Antibody Fv design against a bacterial T9SS C-terminal target domain-containing protein

Target sequence: MPIAAELSDPFNPSTQITFSLKENARVSLSVYDVLGRQVASLVDGQMIHGQHTITFDGTTLPSGLYICRLKTDSFSDEIKMLLLK

Starting Fv, numbered sequentially along each chain: VH: QVQLVQSGAEVKETGESLNISCKVSGNSLVRYAISWVRQMPGNGLEWMGRIDLEDSVTNYRPSFQGHVTISADKSTSTAYLQWRSLKASDTAMYYCARSVVFRWDGILYYGPFIIWGQGTMVTVSS VL: EIVMTQSPLTLPVTPGAPASISCRSSQSLLDSDGYSYLDWYLQKPGQSPQLLIYLAKVRFSGVPDRFSGSGSGTDFTLKISRVEAEDVGVYYCMQNLKGSDFGQGTRLEIK

Backbone model:
């Protein structure tokens, strides 16, 4: 199980995204709005195995549904996050 | 900016085939699906089905299964709604709409219909 | 398929007055994630439909705050606190949990 994500949902204005890597990997962690536009790039680089926690700050974003995508060379997963200000 | 541009109005006769299109213009960085929505003259909206542009999986409202074909060309980002043999009751306005597709806890979810095409009027005379 | 029932089907409103539209589903729209998958759309005369509310209560960006959605499970309400002339059109609820199903529509009219 390379990824498990837990979020406070709904959140305002910030939440934490937690995931676990079974092995070292190049990771892309990005956030998109419901129009499919990228609104944040939270991680883009090499990460060691283990549990990671990243803060997503929605202060400048409107209320709504956002999609967070975790992507590695071998794997991708997505979670939904609801921002209610 | 993503837009859905539909093919032009059609005037056809019963028994003819028809293929109408919905082109997604602009770049999309997320997985999405295209739904087709029928509006018969003087009537409300009716969801017909959708196609996921990533895996080409279709889902139909049962009443439309076998009556129309929904397909897509990923290389051109275009979805299609097709009839082999039109009936007069196919006279309607047809909209396409886009929703984002995302996975949560192993299940696929579909977002609301945020982006709509301008509609394609199909008139079928007997 | 889930049957979506709206009431009233025609809603005449005096400008500036509040309006309320009811939507009931034949099955619960509440998912295990805690959200109800119910959208509200407006189709203005001669236009494509446009999203107002999704997940029962989340206002889409750019939609005026006089629009609000409420409810959970099977019973939902769209409210307009003060109706304006530009609000004329047909309002549809739509379930988005298992495929999609629209309500019959509610035609809002200025009287």
């Amino acid at each position: 199980m390379p990824i498990a994500a837990e979020l406070s949902d709904p959140f305002n204005p910030s939440t934490q995204i937690t995931f676990s890597l079974k092995e070292n990997a190049r990771v892309s962690l990005s956030v998109y709005d419901v129009l499919g536009r990228q609104v944040a790039s939270l991680v883009d680089g090499q990460m060691i195995h283990g549990q990671h926690t990243i803060t997503f700050d929605g202060t400048t974003l409107p209320s709504g549904l956002y999609i967070c995508r975790l992507k590695t060379d071998s794997f991708s997963d997505e979670i939904k996050m609801l921002l209610l200000k | 900016q993503v837009q859905l541009v539909q093919s032009g109005a059609e005037v056809k006769e019963t028994g003819e085939s028809l293929n109408i299109s919905c082109k997604v213009s602009g770049n999309s960085l997320v997985r999405y699906a295209i739904s087709w929505v029928r509006q018969m003259p003087g009537n409300g909206l009716e969801w017909m089905g959708r196609i996921d542009l990533e895996d080409s999986v279709t889902n139909y409202r049962p009443s439309f299964q076998g009556h129309v074909t929904i397909s897509a060309d990923k290389s051109t980002s275009t979805a299609y709604l097709q009839w082999r043999s039109l009936k007069a009751s196919d006279t309607a306005m047809y909209y396409c709409a886009r929703s984002v597709v995302f996975r949560w806890d192993g299940i696929l979810y579909y977002g609301p219909f945020i982006i709509w095409g301008q509609g394609t009027m199909v008139t079928v005379s007997s | 398929e889930i049957v979506m029932t709206q009431s009233p089907l025609t809603l005449p409103v005096t400008p500036g007055a509040p309006a309320s539209i009811s939507c009931r589903s034949s099955q619960s729209l509440l998912d295990s994630d805690g959200y109800s998958y119910l959208d509200w759309y407006l189709q203005k005369p001669g236009q494509s439909p446009q999203l107002l509310i999704y997940l029962a209560k989340v206002r889409f960006s750019g939609v005026p705050d006089r629009f609000s959605g409420s409810g959970s499970g099977t019973d939902f309400t769209l409210k307009i606190s003060r109706v304006e002339a530009e609000d004329v059109g047909v309002y549809y609820c739509m379930q988005n949990l298992k495929g999609s199903d629209f309500g019959q529509g509610t035609r809002l009219e200025i009287k």

All structures and effects on binding are computed, not measured, and may be mistaken.

Trial 1. Heavy L29Y/R98M/F102Y is predicted to be harmful, and the starting design remains the parent. In the parent, heavy L29 lies against target Y32, heavy R98 hydrogen-bonds to the backbone of target L35, and heavy F102 covers target L65, I67 and K80. The variant cannot be placed reliably, and no one mutation can be blamed.

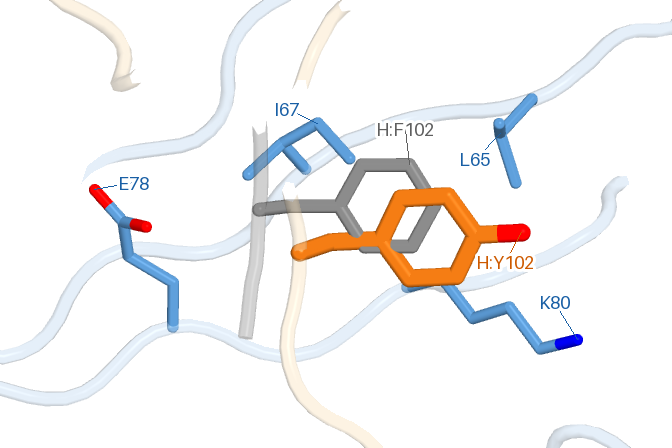
Heavy F102Y near target L65, I67 and K80, with the old side chain gray, the new one orange and target residues blue. Throughout, dashed lines are the polar contacts of just the one model drawn; the discussion ignores those that don't recur across predictions.

Trial 2. Heavy F102L alone is also predicted to be harmful and is dropped. The CDR-H3 ring that rests on target L65, I67 and K80 gives way to leucine, and the binding mode becomes uncertain. Hydrophobicity alone seems insufficient here, so shape may matter.

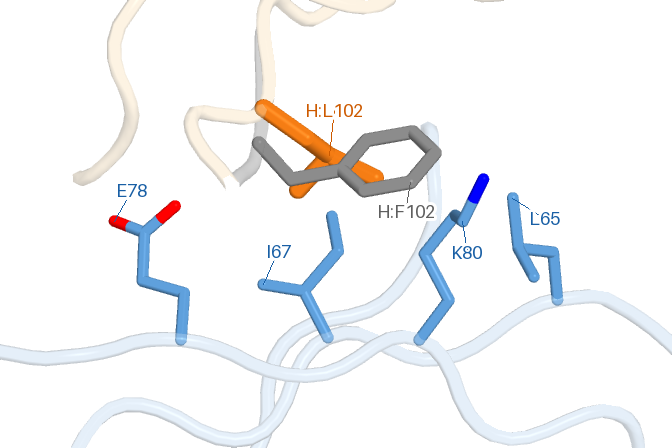
Heavy F102L beside target L65, I67, E78 and K80.

Trial 3. Heavy Y32W/R103N is predicted to be very helpful and becomes the parent. Heavy 103 trades a salt bridge with target D77 for a backbone hydrogen bond to target E78, and light L55 gains contact with target L65. Neither aromatic at heavy 32 touches the target consistently. CDR-H3 may sit better along the target strand, but the credit belongs to the pair.

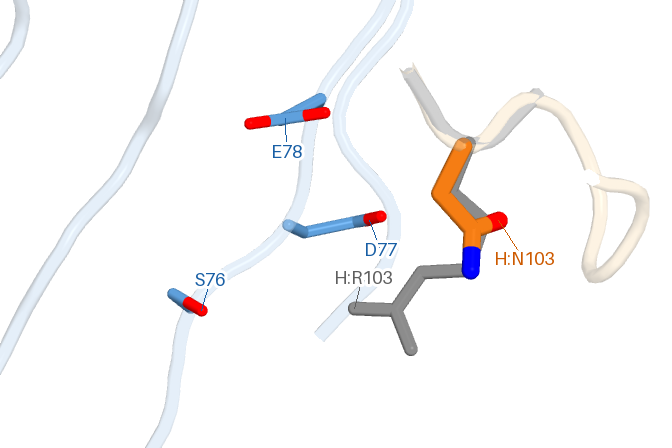
Heavy R103N with target S76, D77 and E78.

Trial 4. Heavy W104D, in CDR-H3, is predicted to be helpful and is carried forward. The parent's tryptophan leans on target I79, whereas the aspartate lies against target K80 and forms a salt bridge with it. This charge pairing probably outweighs the lost packing, including that of light Y54 on target L65.

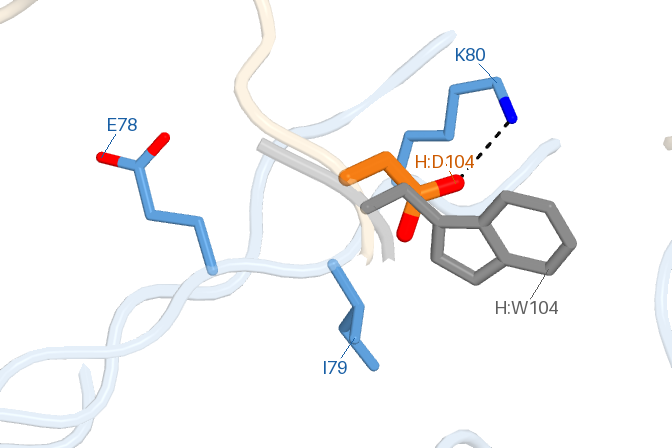
Heavy W104D next to target E78, I79 and K80.

Trial 5. For heavy Y109Q, the predicted effect is harmful, so the parent stands. The CDR-H3 tyrosine rests on target K80, but glutamine finds no lasting partner. Heavy D104 also loses its salt bridge to that lysine, suggesting that the ring helps position it. A new salt bridge between heavy R31 and target E78 does not appear to compensate.

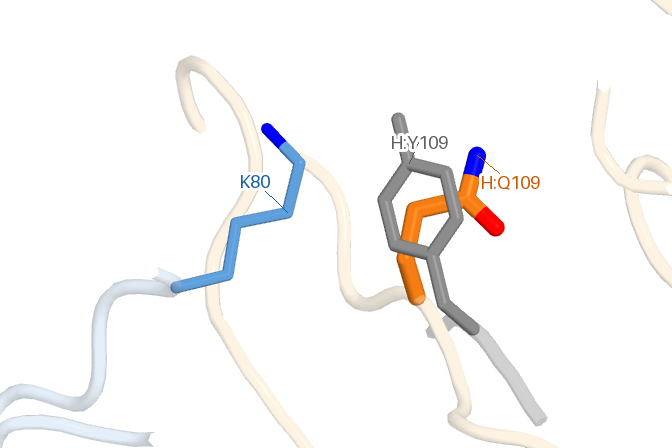
Heavy Y109Q and target K80.

Trial 6. Heavy F102I/N103K is predicted to be helpful, and both mutations are kept. Isoleucine retains the contacts with target L65 and I67 and adds target K80, while lysine turns a marginal contact with target E78 into a backbone hydrogen bond. Heavy W32 now reaches target L35 and G36, though heavy R98 loses its bond to the former. Isoleucine's branching near the backbone may suit this site better than leucine's shape, but it is not tested alone.

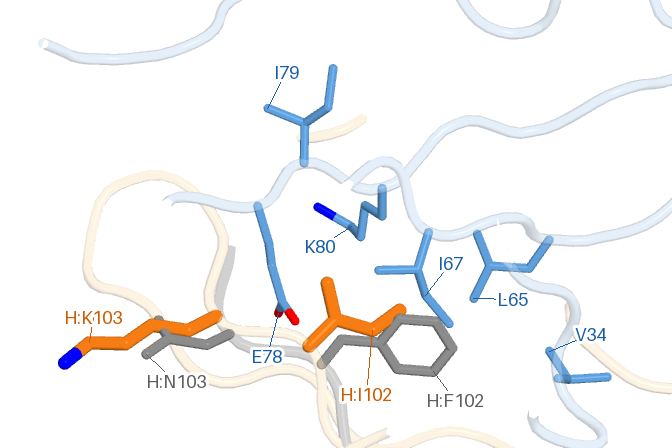
Heavy F102I/N103K among target V34, L65, I67, E78, I79 and K80.

Trial 7. Heavy K103N/I114D with light V58N is predicted to be helpful, giving a new parent with a shifted pose. Heavy N103 hydrogen-bonds to target E78 and pairs backbone to backbone with target K80. Heavy 114 largely gives up its packing on target V34 and L35, and light 58 loses its faint contacts. In CDR-H1, heavy N27, S28 and V30 gain hydrogen bonds to target Q38, K71 and R69, respectively, the last two being backbone bonds. This network may explain the gain, which cannot be assigned to one mutation.

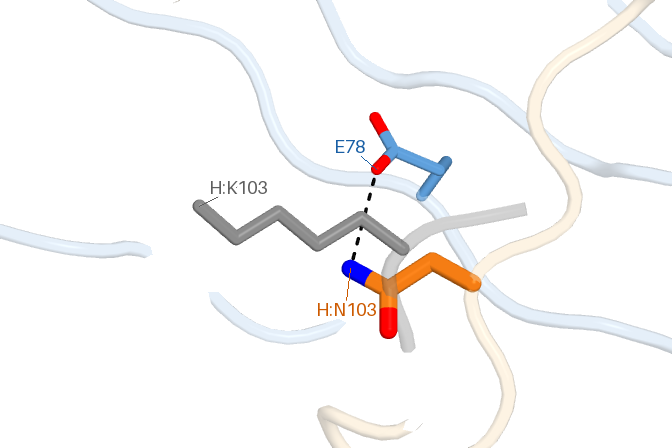
Heavy K103N beside target E78.

Trial 8. Combining heavy S28N with light D33G is predicted to be harmful, and neither is retained. Heavy 28 loses its backbone hydrogen bond to target K71. Glycine at light 33 removes both packing on target L65 and a salt bridge to target K80, and light D31 loses its own bridge to that lysine. Weaker charge pairing is a plausible contributor.

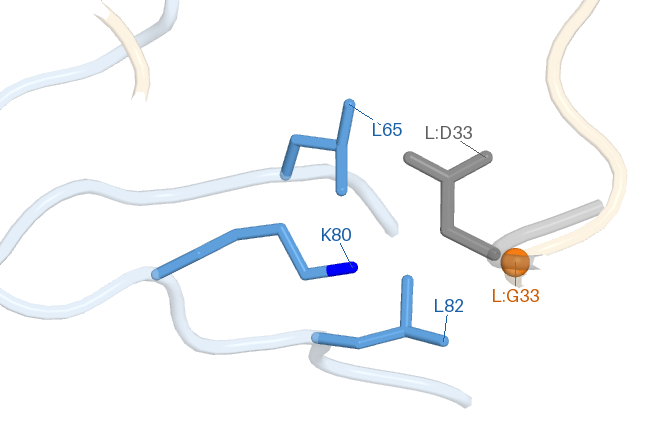
Light D33G near target L65, K80 and L82.

Trial 9. Heavy D104W with light Y35L is predicted to be very harmful and is discarded. The pair removes a carboxylate from target K80 and a CDR-L1 ring from target L65 and L82. No dependable complex emerges, although the result is consistent with the preference for aspartate in trial 4.

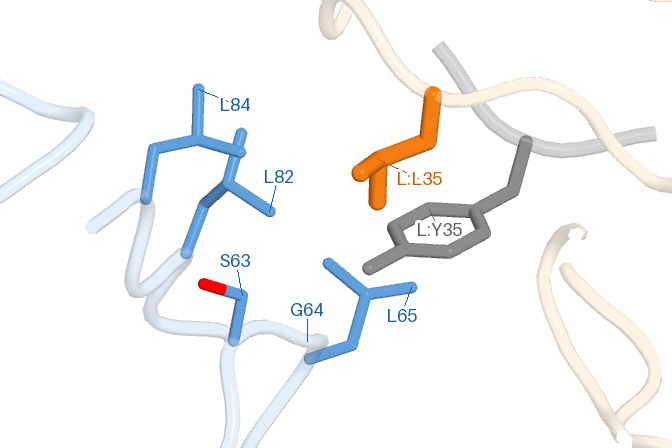
Light Y35L with target S63, G64, L65, L82 and L84.

Trial 10. The predicted effect of heavy V100L with light Y35Q is very harmful, leaving the parent in place. Heavy V100 fits against target Y32, V34 and L35, whereas leucine touches target V34 and G36. Light Q35 keeps target L65 but loses target L82. The hydrogen bonds from heavy N27 and S28 also disappear, so altered packing may displace CDR-H1.

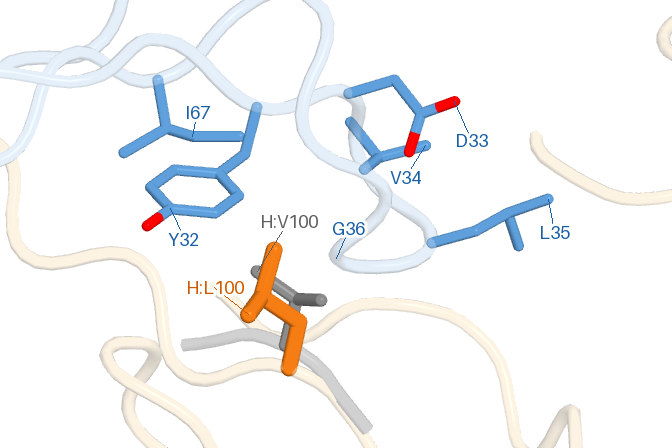
Heavy V100L against target Y32, V34, L35 and G36.

Trial 11. Heavy D104Y/G111K is predicted to be very harmful and is not kept. Tyrosine cannot replace the salt bridge to target K80, and lysine adds bulk and charge where glycine only grazes target V34. Either could be responsible, and the variant has no trustworthy pose to inspect.

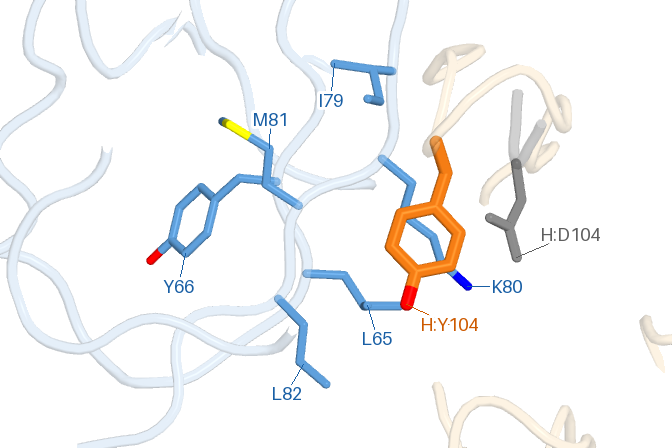
Heavy D104Y overlaid on the parent's pose, near target I79, K80 and M81.

Trial 12. Heavy L29V/D104S with light Y54F is rejected, being predicted to be very harmful. In the parent, heavy L29 makes a backbone hydrogen bond to target R69, and the framework residue light Y54 lies on target V34 and L35. The new contacts are uncertain, but serine lacks the charge that pairs heavy D104 with target K80, which is one possible cause.

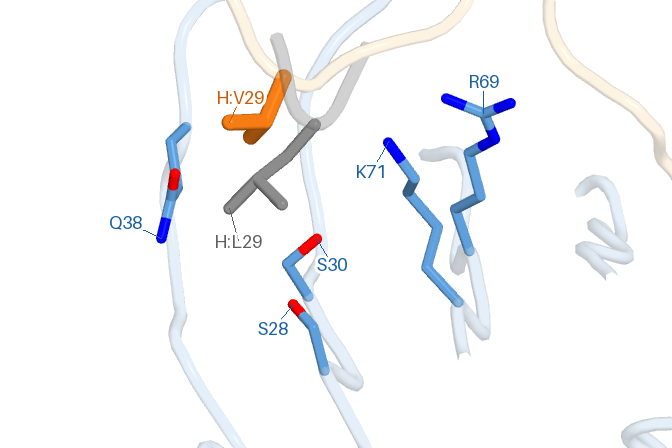
Heavy L29V overlaid on the parent's pose, near target Q38, R69 and K71.

Trial 13. Heavy R31M with light Y54E is likewise predicted to be very harmful and is dropped. Heavy R31 packs against target R69 and E78, forms a salt bridge with the latter, and makes a backbone hydrogen bond to target Y32. Methionine removes its charge, while glutamate puts one beside the nonpolar target V34 and L35. Both seem poor matches, though the variant's placement is unresolved.

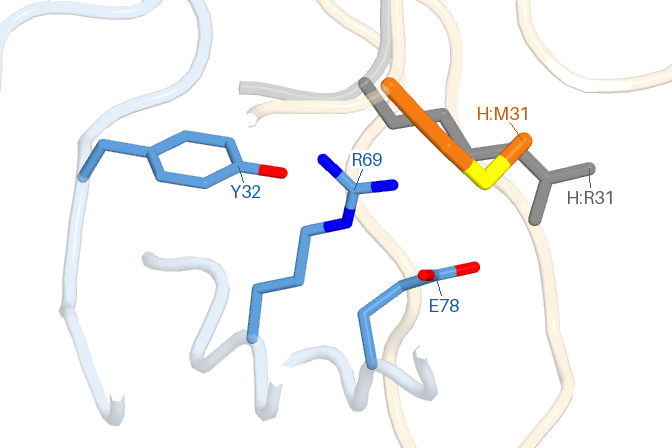
Heavy R31M overlaid on the parent's pose, with target Y32, R69 and E78.

Trial 14. Heavy L29N with light S61W is predicted to be very harmful, so the parent is unchanged. Tryptophan replaces a small CDR-L2 hydroxyl residue that hydrogen-bonds to target R37. Asparagine could in principle keep the backbone bond from heavy 29 to target R69, but leucine may help shape CDR-H1. Without a credible pose, both explanations remain conjecture.

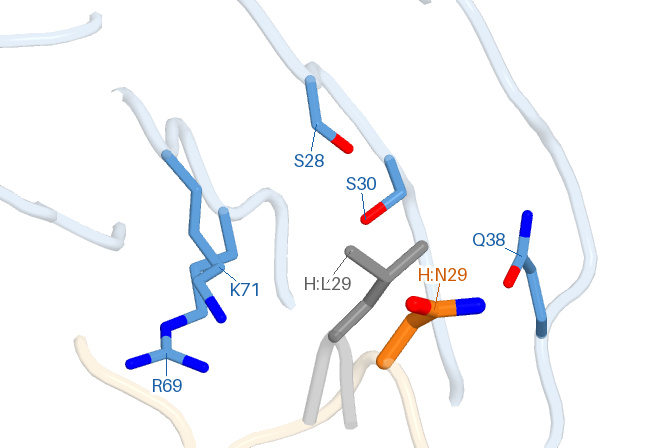
Heavy L29N overlaid on the parent's pose, near target Q38, R69 and K71.

Trial 15. On its own, heavy G111S is predicted to be very harmful and is set aside. The glycine only brushes target V34, so its contacts do not explain why the variant finds no reliable pose. CDR-H3 may need glycine's backbone freedom or have no room for a side chain, either of which would also fit the lysine in trial 11.

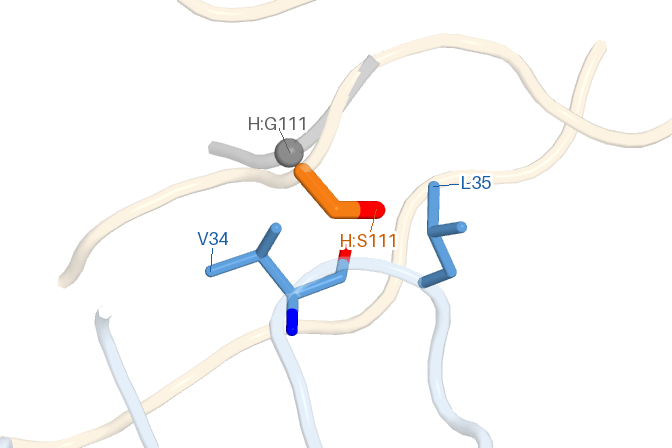
Heavy G111S overlaid on the parent's pose, beside target V34 and L35.

Trial 16. Heavy S28Q with light Y37T/S61Y is predicted to be very harmful, and none is carried forward. Larger residues replace two serines, heavy S28 with its backbone bond to target K71 and light S61 with its bond to target R37. Light Y37 has only marginal contact with target L65 and K80. Crowding is possible, but the complex is too uncertain to tell.

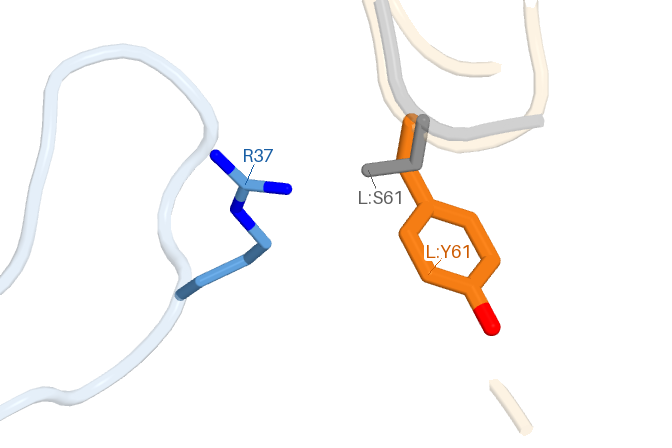
Light S61Y overlaid on the parent's pose, next to target R37.

Trial 17. For heavy V30T/V100Q with light F60L, the prediction is very harmful, and the parent is retained. Heavy T30 and Q100 make new hydrogen bonds to the backbone of the target D33–G36 loop, and light L60 still touches target L35. However, heavy 100 stops packing on target Y32, V34 and L35, and heavy N27, S28, T30 and R31 each lose a hydrogen bond present in the parent. The new bonds seem a poor exchange.

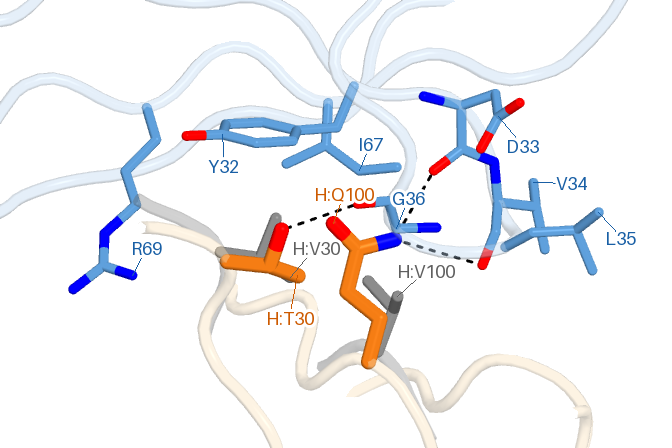
Heavy V30T/V100Q around target Y32, D33, V34, L35, G36 and R69.

Trial 18. Heavy R31K is predicted to be very harmful and is not adopted. Lysine preserves the packing on target R69 and E78 and the salt bridge to the latter, but loses the backbone bond to target Y32. Heavy N27, S28 and V30 lose their hydrogen bonds too. Arginine therefore seems to supply more than charge, perhaps holding CDR-H1 in register through its broad guanidinium group.

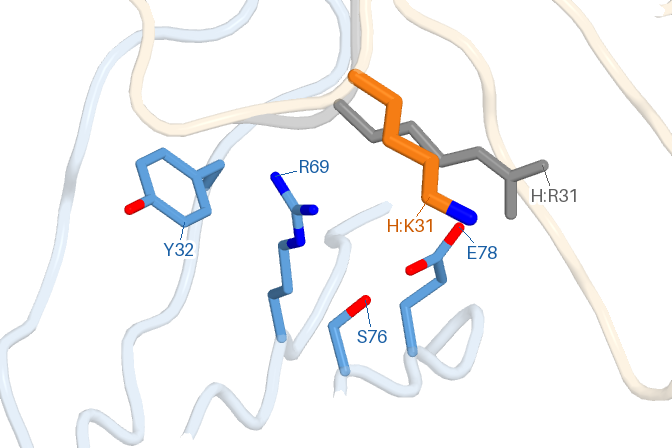
Heavy R31K with target Y32, R69, S76 and E78.

The best design is that of trial 7, which carries heavy Y32W/F102I/R103N/W104D/I114D and light V58N. It has a confidently modelled interface and is predicted to bind far better than the start.

Final sequence: VH: QVQLVQSGAEVKETGESLNISCKVSGNSLVRWAISWVRQMPGNGLEWMGRIDLEDSVTNYRPSFQGHVTISADKSTSTAYLQWRSLKASDTAMYYCARSVVINDDGILYYGPFDIWGQGTMVTVSS VL: EIVMTQSPLTLPVTPGAPASISCRSSQSLLDSDGYSYLDWYLQKPGQSPQLLIYLAKNRFSGVPDRFSGSGSGTDFTLKISRVEAEDVGVYYCMQNLKGSDFGQGTRLEIK

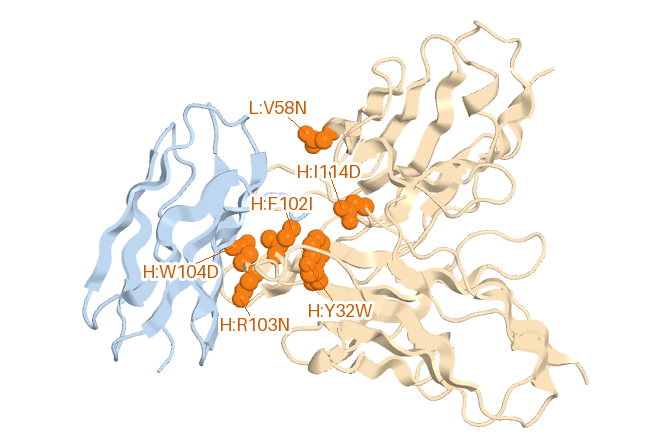
The final complex, with the target pale blue, the binder pale orange and side chains that differ from the start as orange spheres.

The predictions favor a binder that surrounds target K80 with carboxylates, here heavy D104 and light D31 and D33, while heavy N103 bonds to the same target strand. They also favor arginine at heavy 31 opposite target E78, within a CDR-H1 that hydrogen-bonds to target Q38, R69 and K71. Nonpolar contacts complete the modelled interface: compact, branched heavy V100 and I102 cover target Y32, V34, L35 and I67, light Y54 and F60 meet target L35, and light Y35 covers target L65 and L82. Many of these preferences rest on combined mutations and are tentative.

The predictions argue against removing the acids around target K80, replacing heavy R31 even with lysine, or adding a side chain at heavy G111. Less certainly, they disfavor leucine at heavy 102, larger residues at heavy 100 or 28 and light 61, and new polar contacts gained at the expense of the CDR-H1 hydrogen bonds.